Designing an antibody against a bacterial archease domain

The target is a bacterial archease domain-containing protein, and the sequence here may be just one domain of it. Its binding site is formed mainly by helices and strands, and the binder is an antibody Fv.

Target sequence: MTHDTYKYRFDESVPAQELEDTFMLAMLAVESLHGRSRVRMESRFNLDKARRTCVIDASTDVGSDLARIFTGFATKEYGERSVLIERSQPSGCACASKHRVAPAAEAGVAV

Starting design: VH: EVQLEQSGAELMKPGASVKISCKATGYSFTILWMEWIKQRPGHSLEWIGEINLLSLKAYYNEKVKGKVTFTADASSNTAYMQLSSLTSEDSAVYYCARLQVLDNYWGQGTTLTVSS VL: DIELTQSPATLSVTPGDSVSLSCRASQSISNDLHWYQQKSHESPRLLIKYASELQSGIPSRFSGSGSGTDFTLSINSVETEDFGVYFCQQSSDDYITFGGGTKLDIK

This is the structural model for those sequences.
């Protein structure tokens, strides 16, 4: 299964502690939305504040919301030019390649 | 590859304290929550609680409150569980685990035997 | 606390048989139920997540069904490596609980 992931690289001018604080704020927001139990079961990420990198697995609703919230917080706090964001998502639009009937998780797949 | 490696078996006397370690290696993703689970011989799995390895905040099963303390050392990717005032009821295999559905991993277990 | 009641406690079968294991929750937990296999002297291994989603690397003879309070793990054509204990686990709230287990024995 190919994972939908967001990869972040921040400019070295972004302080490492501020990056961690922004990530923790995004995580708290996600916990408020989904509850601790869902975050426990579904959050998947790597935050390397020394290297100013972060990887978020957005394959779950928790992960998708974490990536969206963190992106919004980070770009607002540091500016869009201070971060490079690369999204690696499942190939193509599912509608373009085939129809699929999926459980509750099919919602939100881009066209 | 990815491992949760626990400290070795412990033989302890009643009333003593013990500290069990769980070191995470080979991970490409951060372990946010570490779970601790007890399994007595002939019994099912019992969730003891969890620690957030980023914030170091711990949550405990109410049935073990006062018995157990979770700590962690983020620089070594190691979580710890200390059990105090040991009794024979504490004799069990103890697991650390990541119960995340995409990264479901368990340590090998640490056998604790409490006997006079 | 959400209680999980598994039945039967022990199930004796011959390789090739098809079996179903039951897990009943004391209150609705939607699909927040997961199945584990534990072989003798081993750590538990996740088989099924969210009631019916097969974990990567698990043989397709395993399947799960149910929602709410009643859940079933099915094994089509049991193989010799399938013997062991099966546990259900809920994640509906912050407090994690496991069922009492079903031991799958060779007849």
């Amino acid at each position: 299964m190919t994972h939908d992931t967001y990869k972040y690289r921040f400019d070295e001018s972004v302080p490492a502690q501020e990056l961690e604080d922004t990530f923790m704020l995004a995580m708290l927001a996600v916990e408020s939305l989904h509850g601790r139990s869902r975050v426990r079961m579904e959050s998947r990420f790597n935050l390397d504040k020394a290297r100013r990198t972060c990887v978020i697995d957005a394959s779950t609703d928790v992960g998708s919301d974490l990536a969206r919230i963190f992106t919004g917080f980070a770009t607002k706090e540091y500016g869009e030019r201070s971060v490079l964001i690369e999204r690696s998502q499942p190939s193509g639009c599912a509608c373009a390649s085939k129809h699929r009937v999926a459980p509750a998780a099919e919602a939100g797949v881009a066209v | 590859e990815v491992q949760l490696e626990q400290s070795g078996a412990e033989l302890m006397k009643p009333g003593a304290s013990v500290k069990i370690s769980c070191k995470a290696t080979g991970y490409s993703f951060t372990i946010l929550w570490m779970e601790w689970i007890k399994q007595r011989p002939g019994h099912s799995l019992e969730w003891i609680g969890e620690i957030n390895l980023l914030s170091l905040k711990a949550y405990y099963n109410e049935k073990v409150k006062g018995k157990v303390t979770f700590t962690a050392d983020a620089s070594s990717n190691t979580a710890y569980m200390q059990l105090s005032s040991l009794t024979s009821e504490d004799s069990a295999v103890y697991y650390c685990a990541r119960l995340q559905v995409l990264d479901n991993y368990w340590g090998q277990g640490t056998t604790l035997t409490v006997s006079s | 606390d959400i209680e999980l009641t598994q039945s039967p406690a022990t199930l004796s079968v011959t390789p090739g048989d098809s079996v179903s294991l039951s897990c009943r929750a004391s209150q609705s937990i939607s699909n927040d139920l997961h199945w584990y296999q534990q072989k003798s002297h081993e750590s538990p291994r996740l088989l099924i997540k969210y009631a019916s989603e097969l974990q990567s690397g698990i043989p397709s003879r395993f399947s799960g069904s149910g929602s709410g309070t009643d859940f079933t793990l099915s094994i089509n054509s049991v193989e010799t490596e399938d013997f062991g204990v099966y546990f259900c686990q809920q994640s509906s709230d912050d407090y994690i609980t496991f069922g009492g287990g079903t031991k799958l024995d060779i007849k």

The site spans helical residues from Glu20 to Met41 and the strand from Glu42 to Leu47, with Asp57 nearby. Target residues carry no prefix, while H: and L: mark the binder's heavy and light chains, each numbered sequentially. Every structure and outcome here comes from computer prediction, not from experiment. Each mutant is compared with the parent sequence, the best design so far, which changes only when a mutant improves on it.

Problem: What does H:Leu32→Phe, in CDR-H1, do to predicted binding?

Solution: The mutant is predicted to bind worse. Phenylalanine rests against Met27 and Phe45 just as leucine does, but H:Leu54 loses Phe23 and H:Gln100 loses its hold on Glu42. The cost may lie in these changes elsewhere.

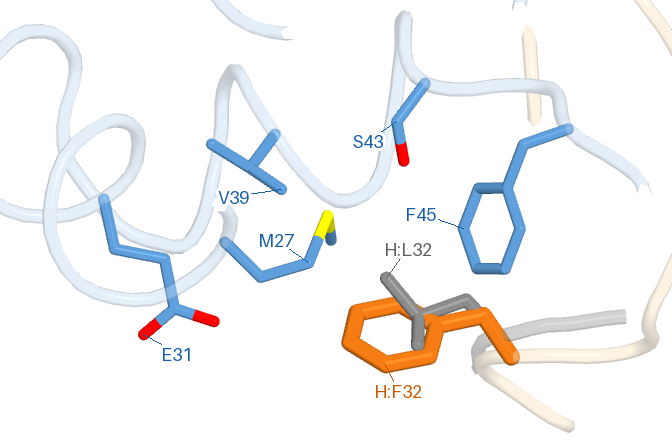
H:Leu32→Phe near Met27 and Phe45, with the old side chain in gray, the new one in orange and target residues in blue. Dashes in these pictures mark polar contacts in a single prediction; a bond that most other predictions lack is treated as absent in the text.

Problem: How does L:Ile96→Leu, a swap of isomers in CDR-L3, fare?

Solution: Predicted affinity decreases. Both side chains lie against Arg40. H:Leu102 gains contact with Thr60 and H:Gln100 stops packing on Ser43. Isoleucine's branching may fit better here, though the contacts give no clear reason.

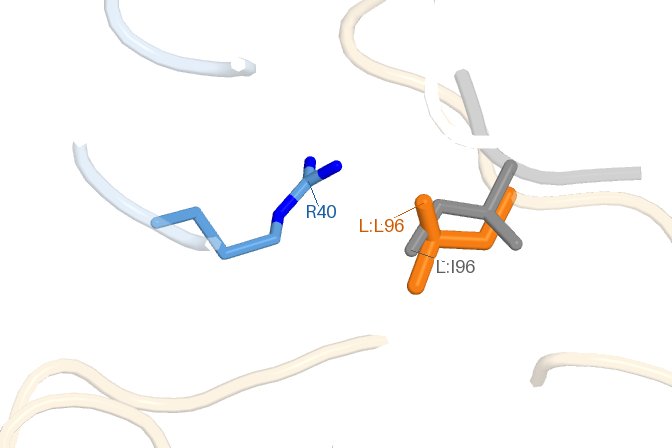
L:Ile96→Leu beside Arg40.

Problem: What follows from shortening a CDR-H3 side chain with H:Leu99→Ala?

Solution: This is a much poorer predicted binder. Either residue only grazes Met41, yet the neighboring H:Gln100 gives up its packing on Glu42 and Ser43 and moves a hydrogen bond from the backbone of Glu42 to that of Arg40. The leucine probably supports the shape of the loop.

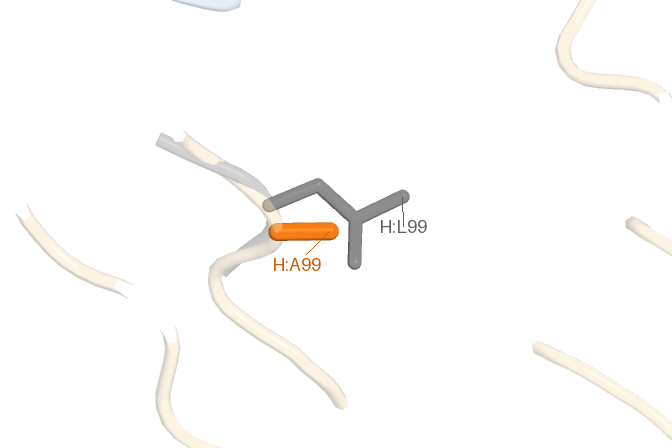
H:Leu99→Ala, with no target residue near enough to be drawn.

Problem: What happens when H:Glu50→Lys reverses a charge in CDR-H2?

Solution: The predicted effect is strongly negative. The glutamate forms salt bridges with both Arg36 and Arg40, while the mutant cannot be placed on the target with confidence. Lysine would presumably repel the arginines that glutamate attracts.

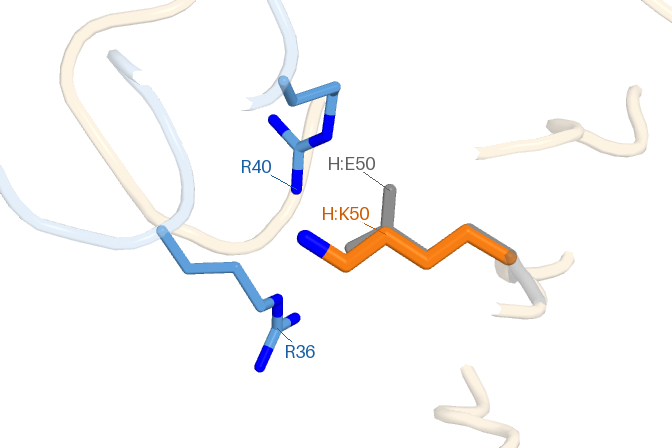
H:Glu50→Lys laid onto the parent's pose, with Arg36 and Arg40.

Problem: How does the design respond to H:Leu32→Trp?

Solution: It is a poorer predicted binder. Tryptophan keeps Met27 and Phe45 and also reaches Val39, and a few contacts form elsewhere, but H:Leu54 again loses Phe23. Touching more of the target evidently does not ensure a better fit.

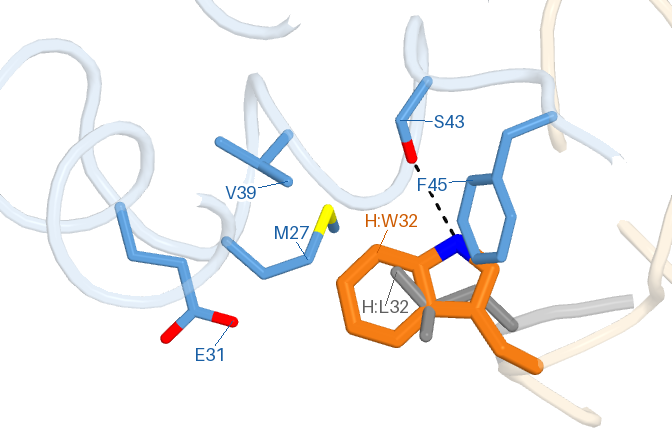
H:Leu32→Trp among Met27, Val39 and Phe45.

Problem: What is the effect of H:Tyr59→Asn in CDR-H2?

Solution: Predicted affinity decreases sharply. The tyrosine lies against Arg36, which the shorter asparagine hardly reaches, and the salt bridge from H:Glu35 to Arg40 is among the other losses. An aromatic face suits arginine's flat, charged end, and it may help organize this part of the interface.

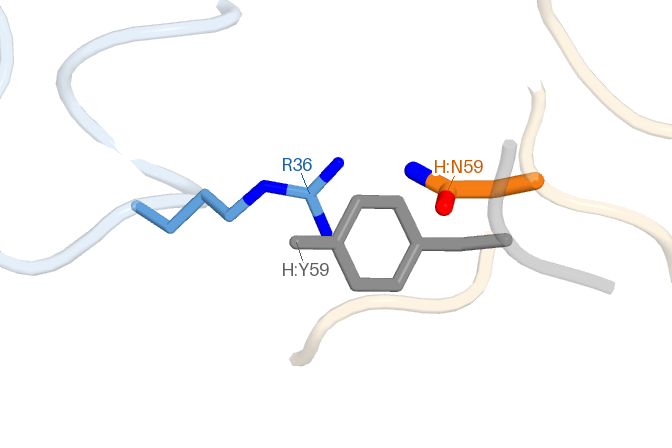
H:Tyr59→Asn beside Arg36.

Problem: Is H:Trp33→Arg, in CDR-H1, predicted to help or hurt?

Solution: The mutant is predicted to bind worse. Tryptophan packs against Arg36 and Arg40, whereas the new arginine keeps only Arg40, and H:Tyr59 loses Arg36 as well. A positive charge is probably a poor replacement for a ring beside two arginines.

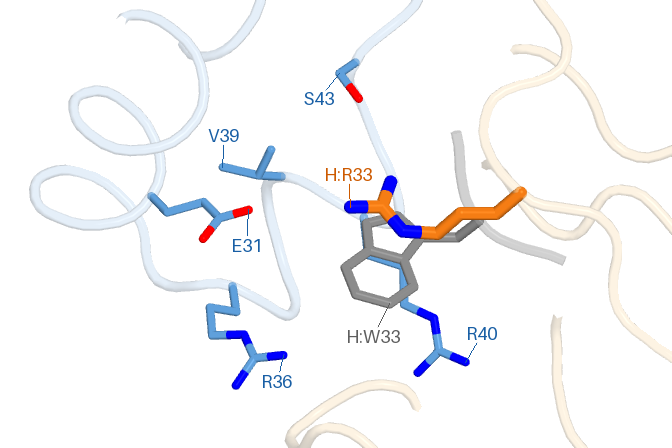
H:Trp33→Arg with Arg36, Val39 and Arg40.

Problem: What comes of L:Ser91→Gln in CDR-L3?

Solution: The predicted effect is negative and large. The serine sits against Met41 and hydrogen-bonds to Ser37 through its own backbone. The mutant yields no reliable model of the complex, so its contacts are unknown, but glutamine may be too long for the space.

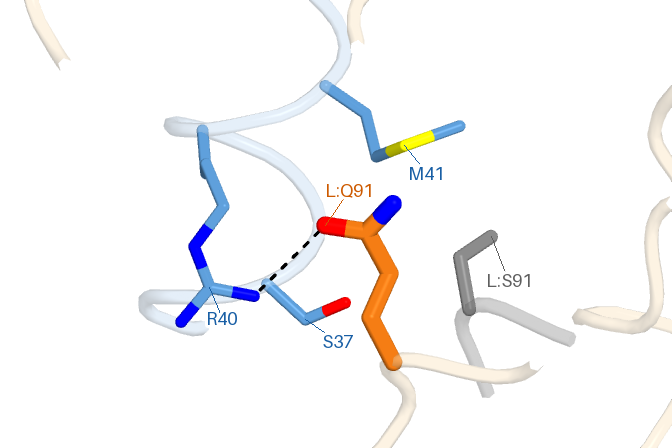
L:Ser91→Gln near Ser37, Arg40 and Met41.

Problem: How does H:Thr30→Asn, one polar residue for another in CDR-H1, compare?

Solution: It is a better predicted binder and becomes the parent sequence. Asparagine keeps the backbone-to-backbone hydrogen bond with Phe45, the packing on that residue and the hydrogen bond to the backbone of Leu47. It drops a second bond to the Phe45 backbone and adds contact with Asn46. Its amide may fit the strand's edge better, though these small changes do not settle the cause.

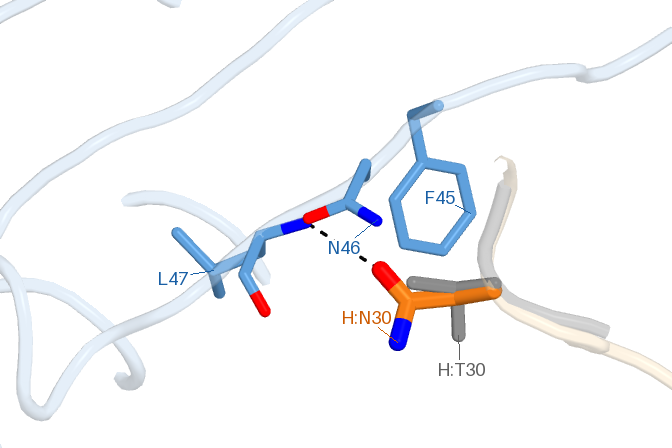
H:Thr30→Asn along Phe45, Asn46 and Leu47.

Problem: What does L:Ile96→Leu do now that the parent sequence carries H:Asn30?

Solution: The mutant is predicted to bind much worse. Leucine still touches Arg40, and H:Leu102 even gains contact with Thr60 and a hydrogen bond to Arg44. The contacts do not explain the drop, but isoleucine is preferred in both backgrounds.

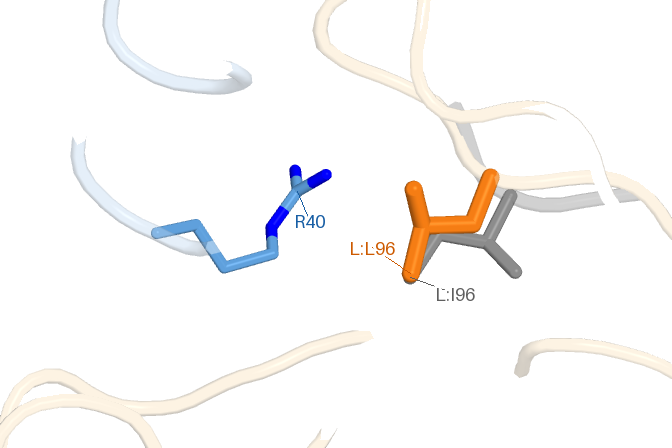
L:Ile96→Leu next to Arg40.

Problem: What happens when L:Asp94→Gly removes a side chain from CDR-L3?

Solution: Predicted affinity decreases steeply. The aspartate packs against Arg36, forms a salt bridge with it and hydrogen-bonds to the backbone of Ser37. Glycine offers only backbone hydrogen bonds, to Arg36 and Arg40. Heavy-chain contacts with Phe23, Met27 and Arg36 also go, suggesting that the side chain helps seat the whole binder.

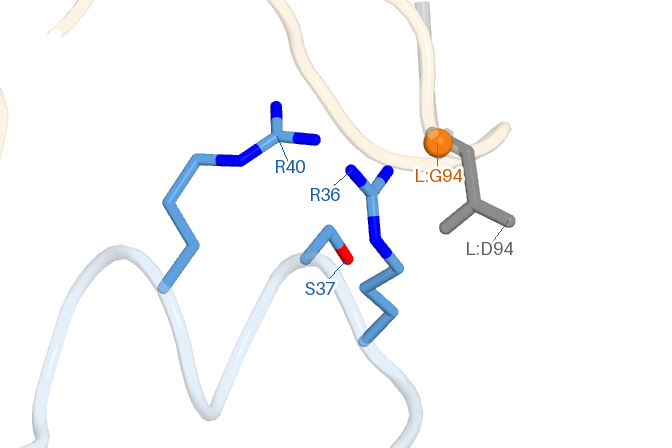
L:Asp94→Gly with Arg36, Ser37 and Arg40.

Problem: And how does L:Asp94→Gln fare?

Solution: This too is a far poorer predicted binder. Glutamine lies against Arg36 and bonds to Ser37 and Arg40 through its backbone, but it cannot form the salt bridge, and L:Ser91 loses its bond to Ser37. Polarity alone seems unable to stand in for the negative charge.

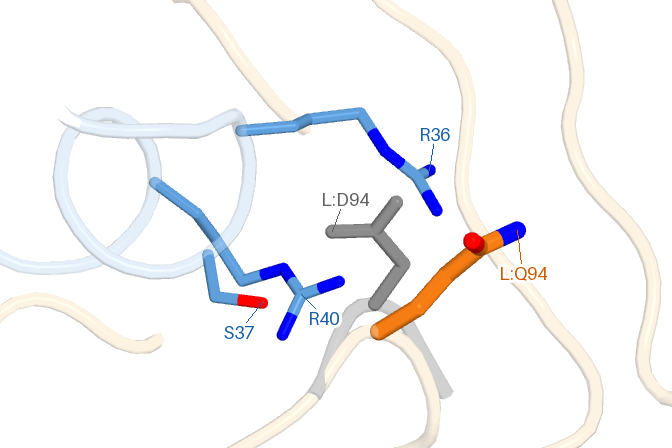
L:Asp94→Gln near Arg36, Ser37 and Arg40.

Problem: What does H:Trp33→Phe do to the design?

Solution: Predicted affinity increases, and the edit joins H:Asn30 in the parent sequence. Phenylalanine packs against Arg36 and Arg40, as tryptophan does, so the contacts alone do not explain the gain. The smaller ring may fit more easily while keeping the uncharged aromatic face that arginine lacks.

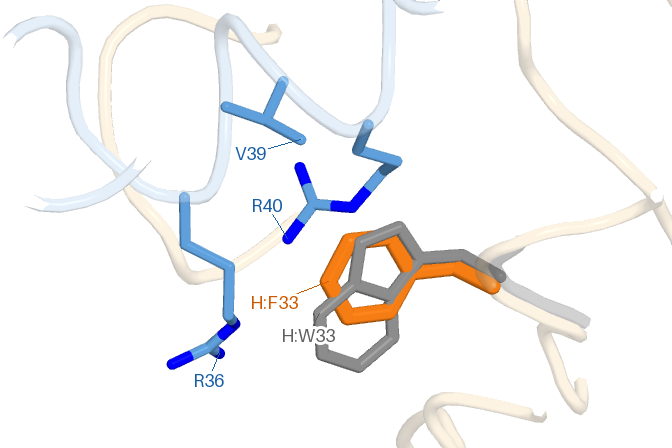
H:Trp33→Phe beside Arg36, Val39 and Arg40.

Problem: What is the result of the hydrophobic swap L:Asp94→Leu?

Solution: The predicted effect is negative. Leucine packs against Arg36 and Ser37 and keeps the backbone bond to Arg40, but loses the salt bridge and the hydrogen bond to Ser37. All three replacements remove the carboxylate and all fare worse, which points to that group as the useful feature.

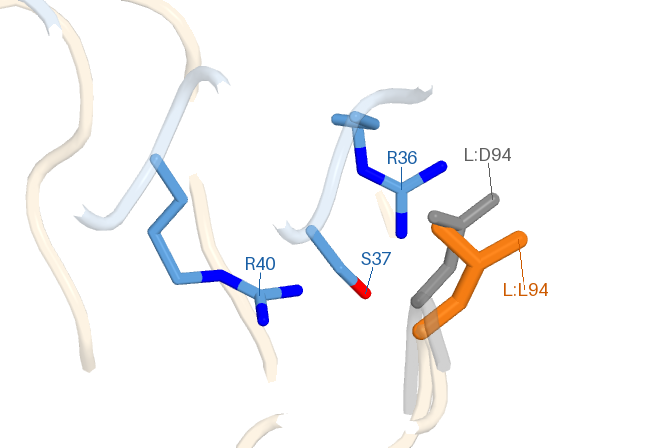
L:Asp94→Leu against Arg36, Ser37 and Arg40.

Problem: How does H:Ser28→Asn, in CDR-H1, affect predicted binding?

Solution: Predicted affinity is about the same, so the serine stays. Both residues hydrogen-bond to Asn46 through their own backbone, which probably explains why the side chain matters little.

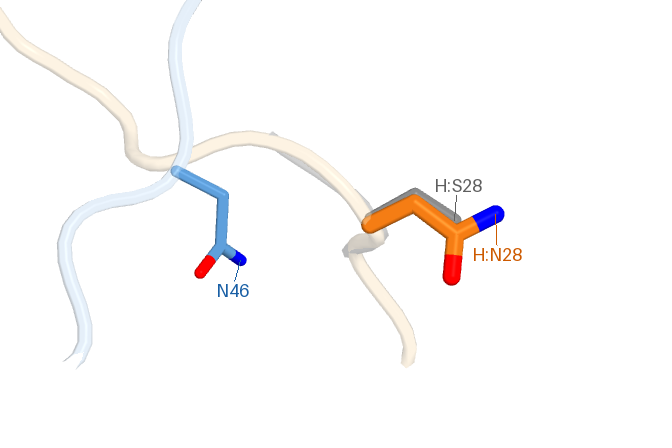
H:Ser28→Asn beside Asn46.

Problem: What follows from L:His34→Lys in CDR-L1?

Solution: The mutant is predicted to bind worse. Histidine rests against Met41, while lysine makes no lasting contact with the target. L:Ser91 and L:Asp93 also lose their backbone bonds to Ser37, though L:Ser92 gains one. A compact ring likely suits the methionine better than a flexible, charged chain.

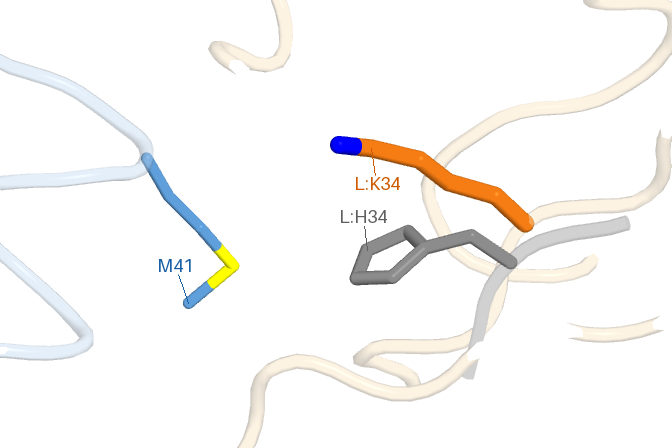
L:His34→Lys near Met41.

Problem: How does H:Leu32→Tyr compare with the parent sequence?

Solution: The predicted effect is neutral, and leucine is kept. Tyrosine adds Val39 to the contacts with Met27 and Phe45, and nothing is lost elsewhere. It is tested on a later parent than phenylalanine and tryptophan, so the comparison is loose, but none of the three rings improves on leucine.

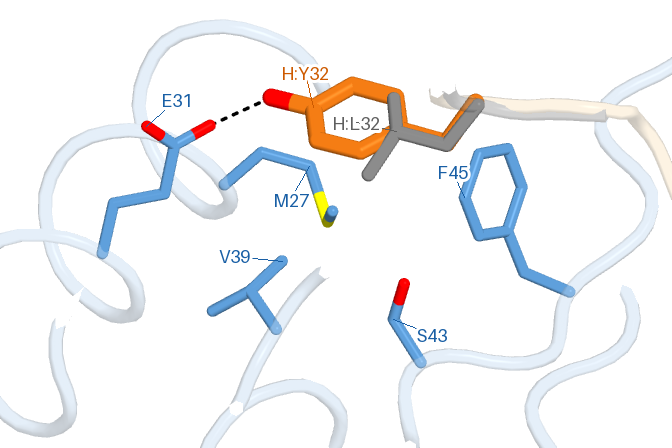
H:Leu32→Tyr among Met27, Val39 and Phe45.

Problem: What happens when H:Leu102→Arg adds a charge to CDR-H3?

Solution: Predicted binding is essentially unchanged, and the edit is not carried forward. Arginine packs against Arg44, as leucine does, and gains a salt bridge with Asp57. However, it brings a like charge close to Arg44, and H:Gln100 loses contact with that residue. The gain and the costs may cancel.

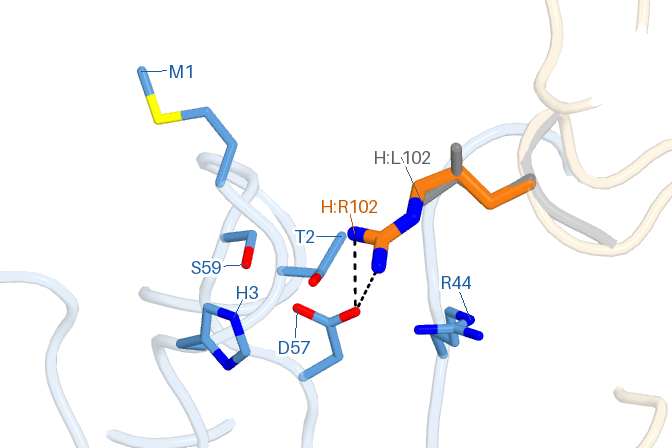
H:Leu102→Arg with Arg44 and Asp57.

The best design overall carries H:Thr30→Asn/H:Trp33→Phe. It is predicted to bind far better than the starting design, and its interface is modelled with confidence.

Final design: VH: EVQLEQSGAELMKPGASVKISCKATGYSFNILFMEWIKQRPGHSLEWIGEINLLSLKAYYNEKVKGKVTFTADASSNTAYMQLSSLTSEDSAVYYCARLQVLDNYWGQGTTLTVSS VL: DIELTQSPATLSVTPGDSVSLSCRASQSISNDLHWYQQKSHESPRLLIKYASELQSGIPSRFSGSGSGTDFTLSINSVETEDFGVYFCQQSSDDYITFGGGTKLDIK

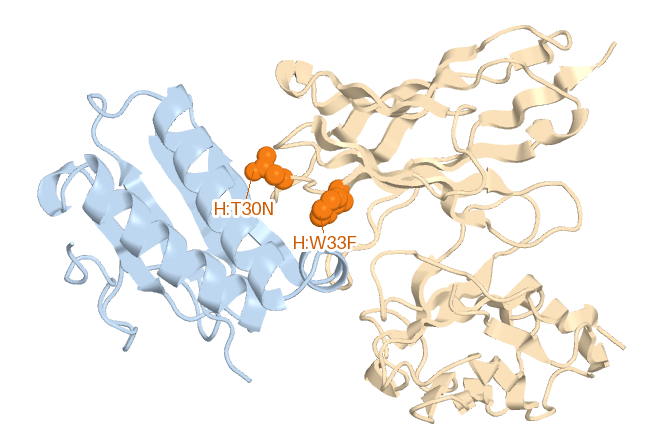
The final complex, with the target in pale blue, the binder in pale orange and the side chains that differ from the start as orange spheres.

Against this target, the predictions favor surrounding Arg36 and Arg40 with acids and aromatic rings. H:Glu35, H:Glu50 and L:Asp94 supply the salt bridges, H:Phe33 and H:Tyr59 the rings, and L:Ile96 a branched side chain against Arg40. L:Asp32 pairs with Arg38 and H:Asp103 with Arg44, though neither is tested by an edit, and nor is H:Glu35.

Along the strand, the models favor backbone hydrogen bonds from CDR-H1, with asparagine at H:30 and either serine or asparagine at H:28. Leucine is enough at H:32 to cover Met27 and Phe45. Around Met41, they favor a small residue at L:91, histidine at L:34 and leucine at H:99, which appears to support the contacts of H:Gln100.

The predictions argue against placing positive charge near Arg36, Arg40 or Met41, removing the acid at L:94, shrinking H:Tyr59 or H:Leu99, and enlarging L:Ser91. They give no reward for extra bulk at H:32, and at H:33 they prefer the smaller aromatic ring.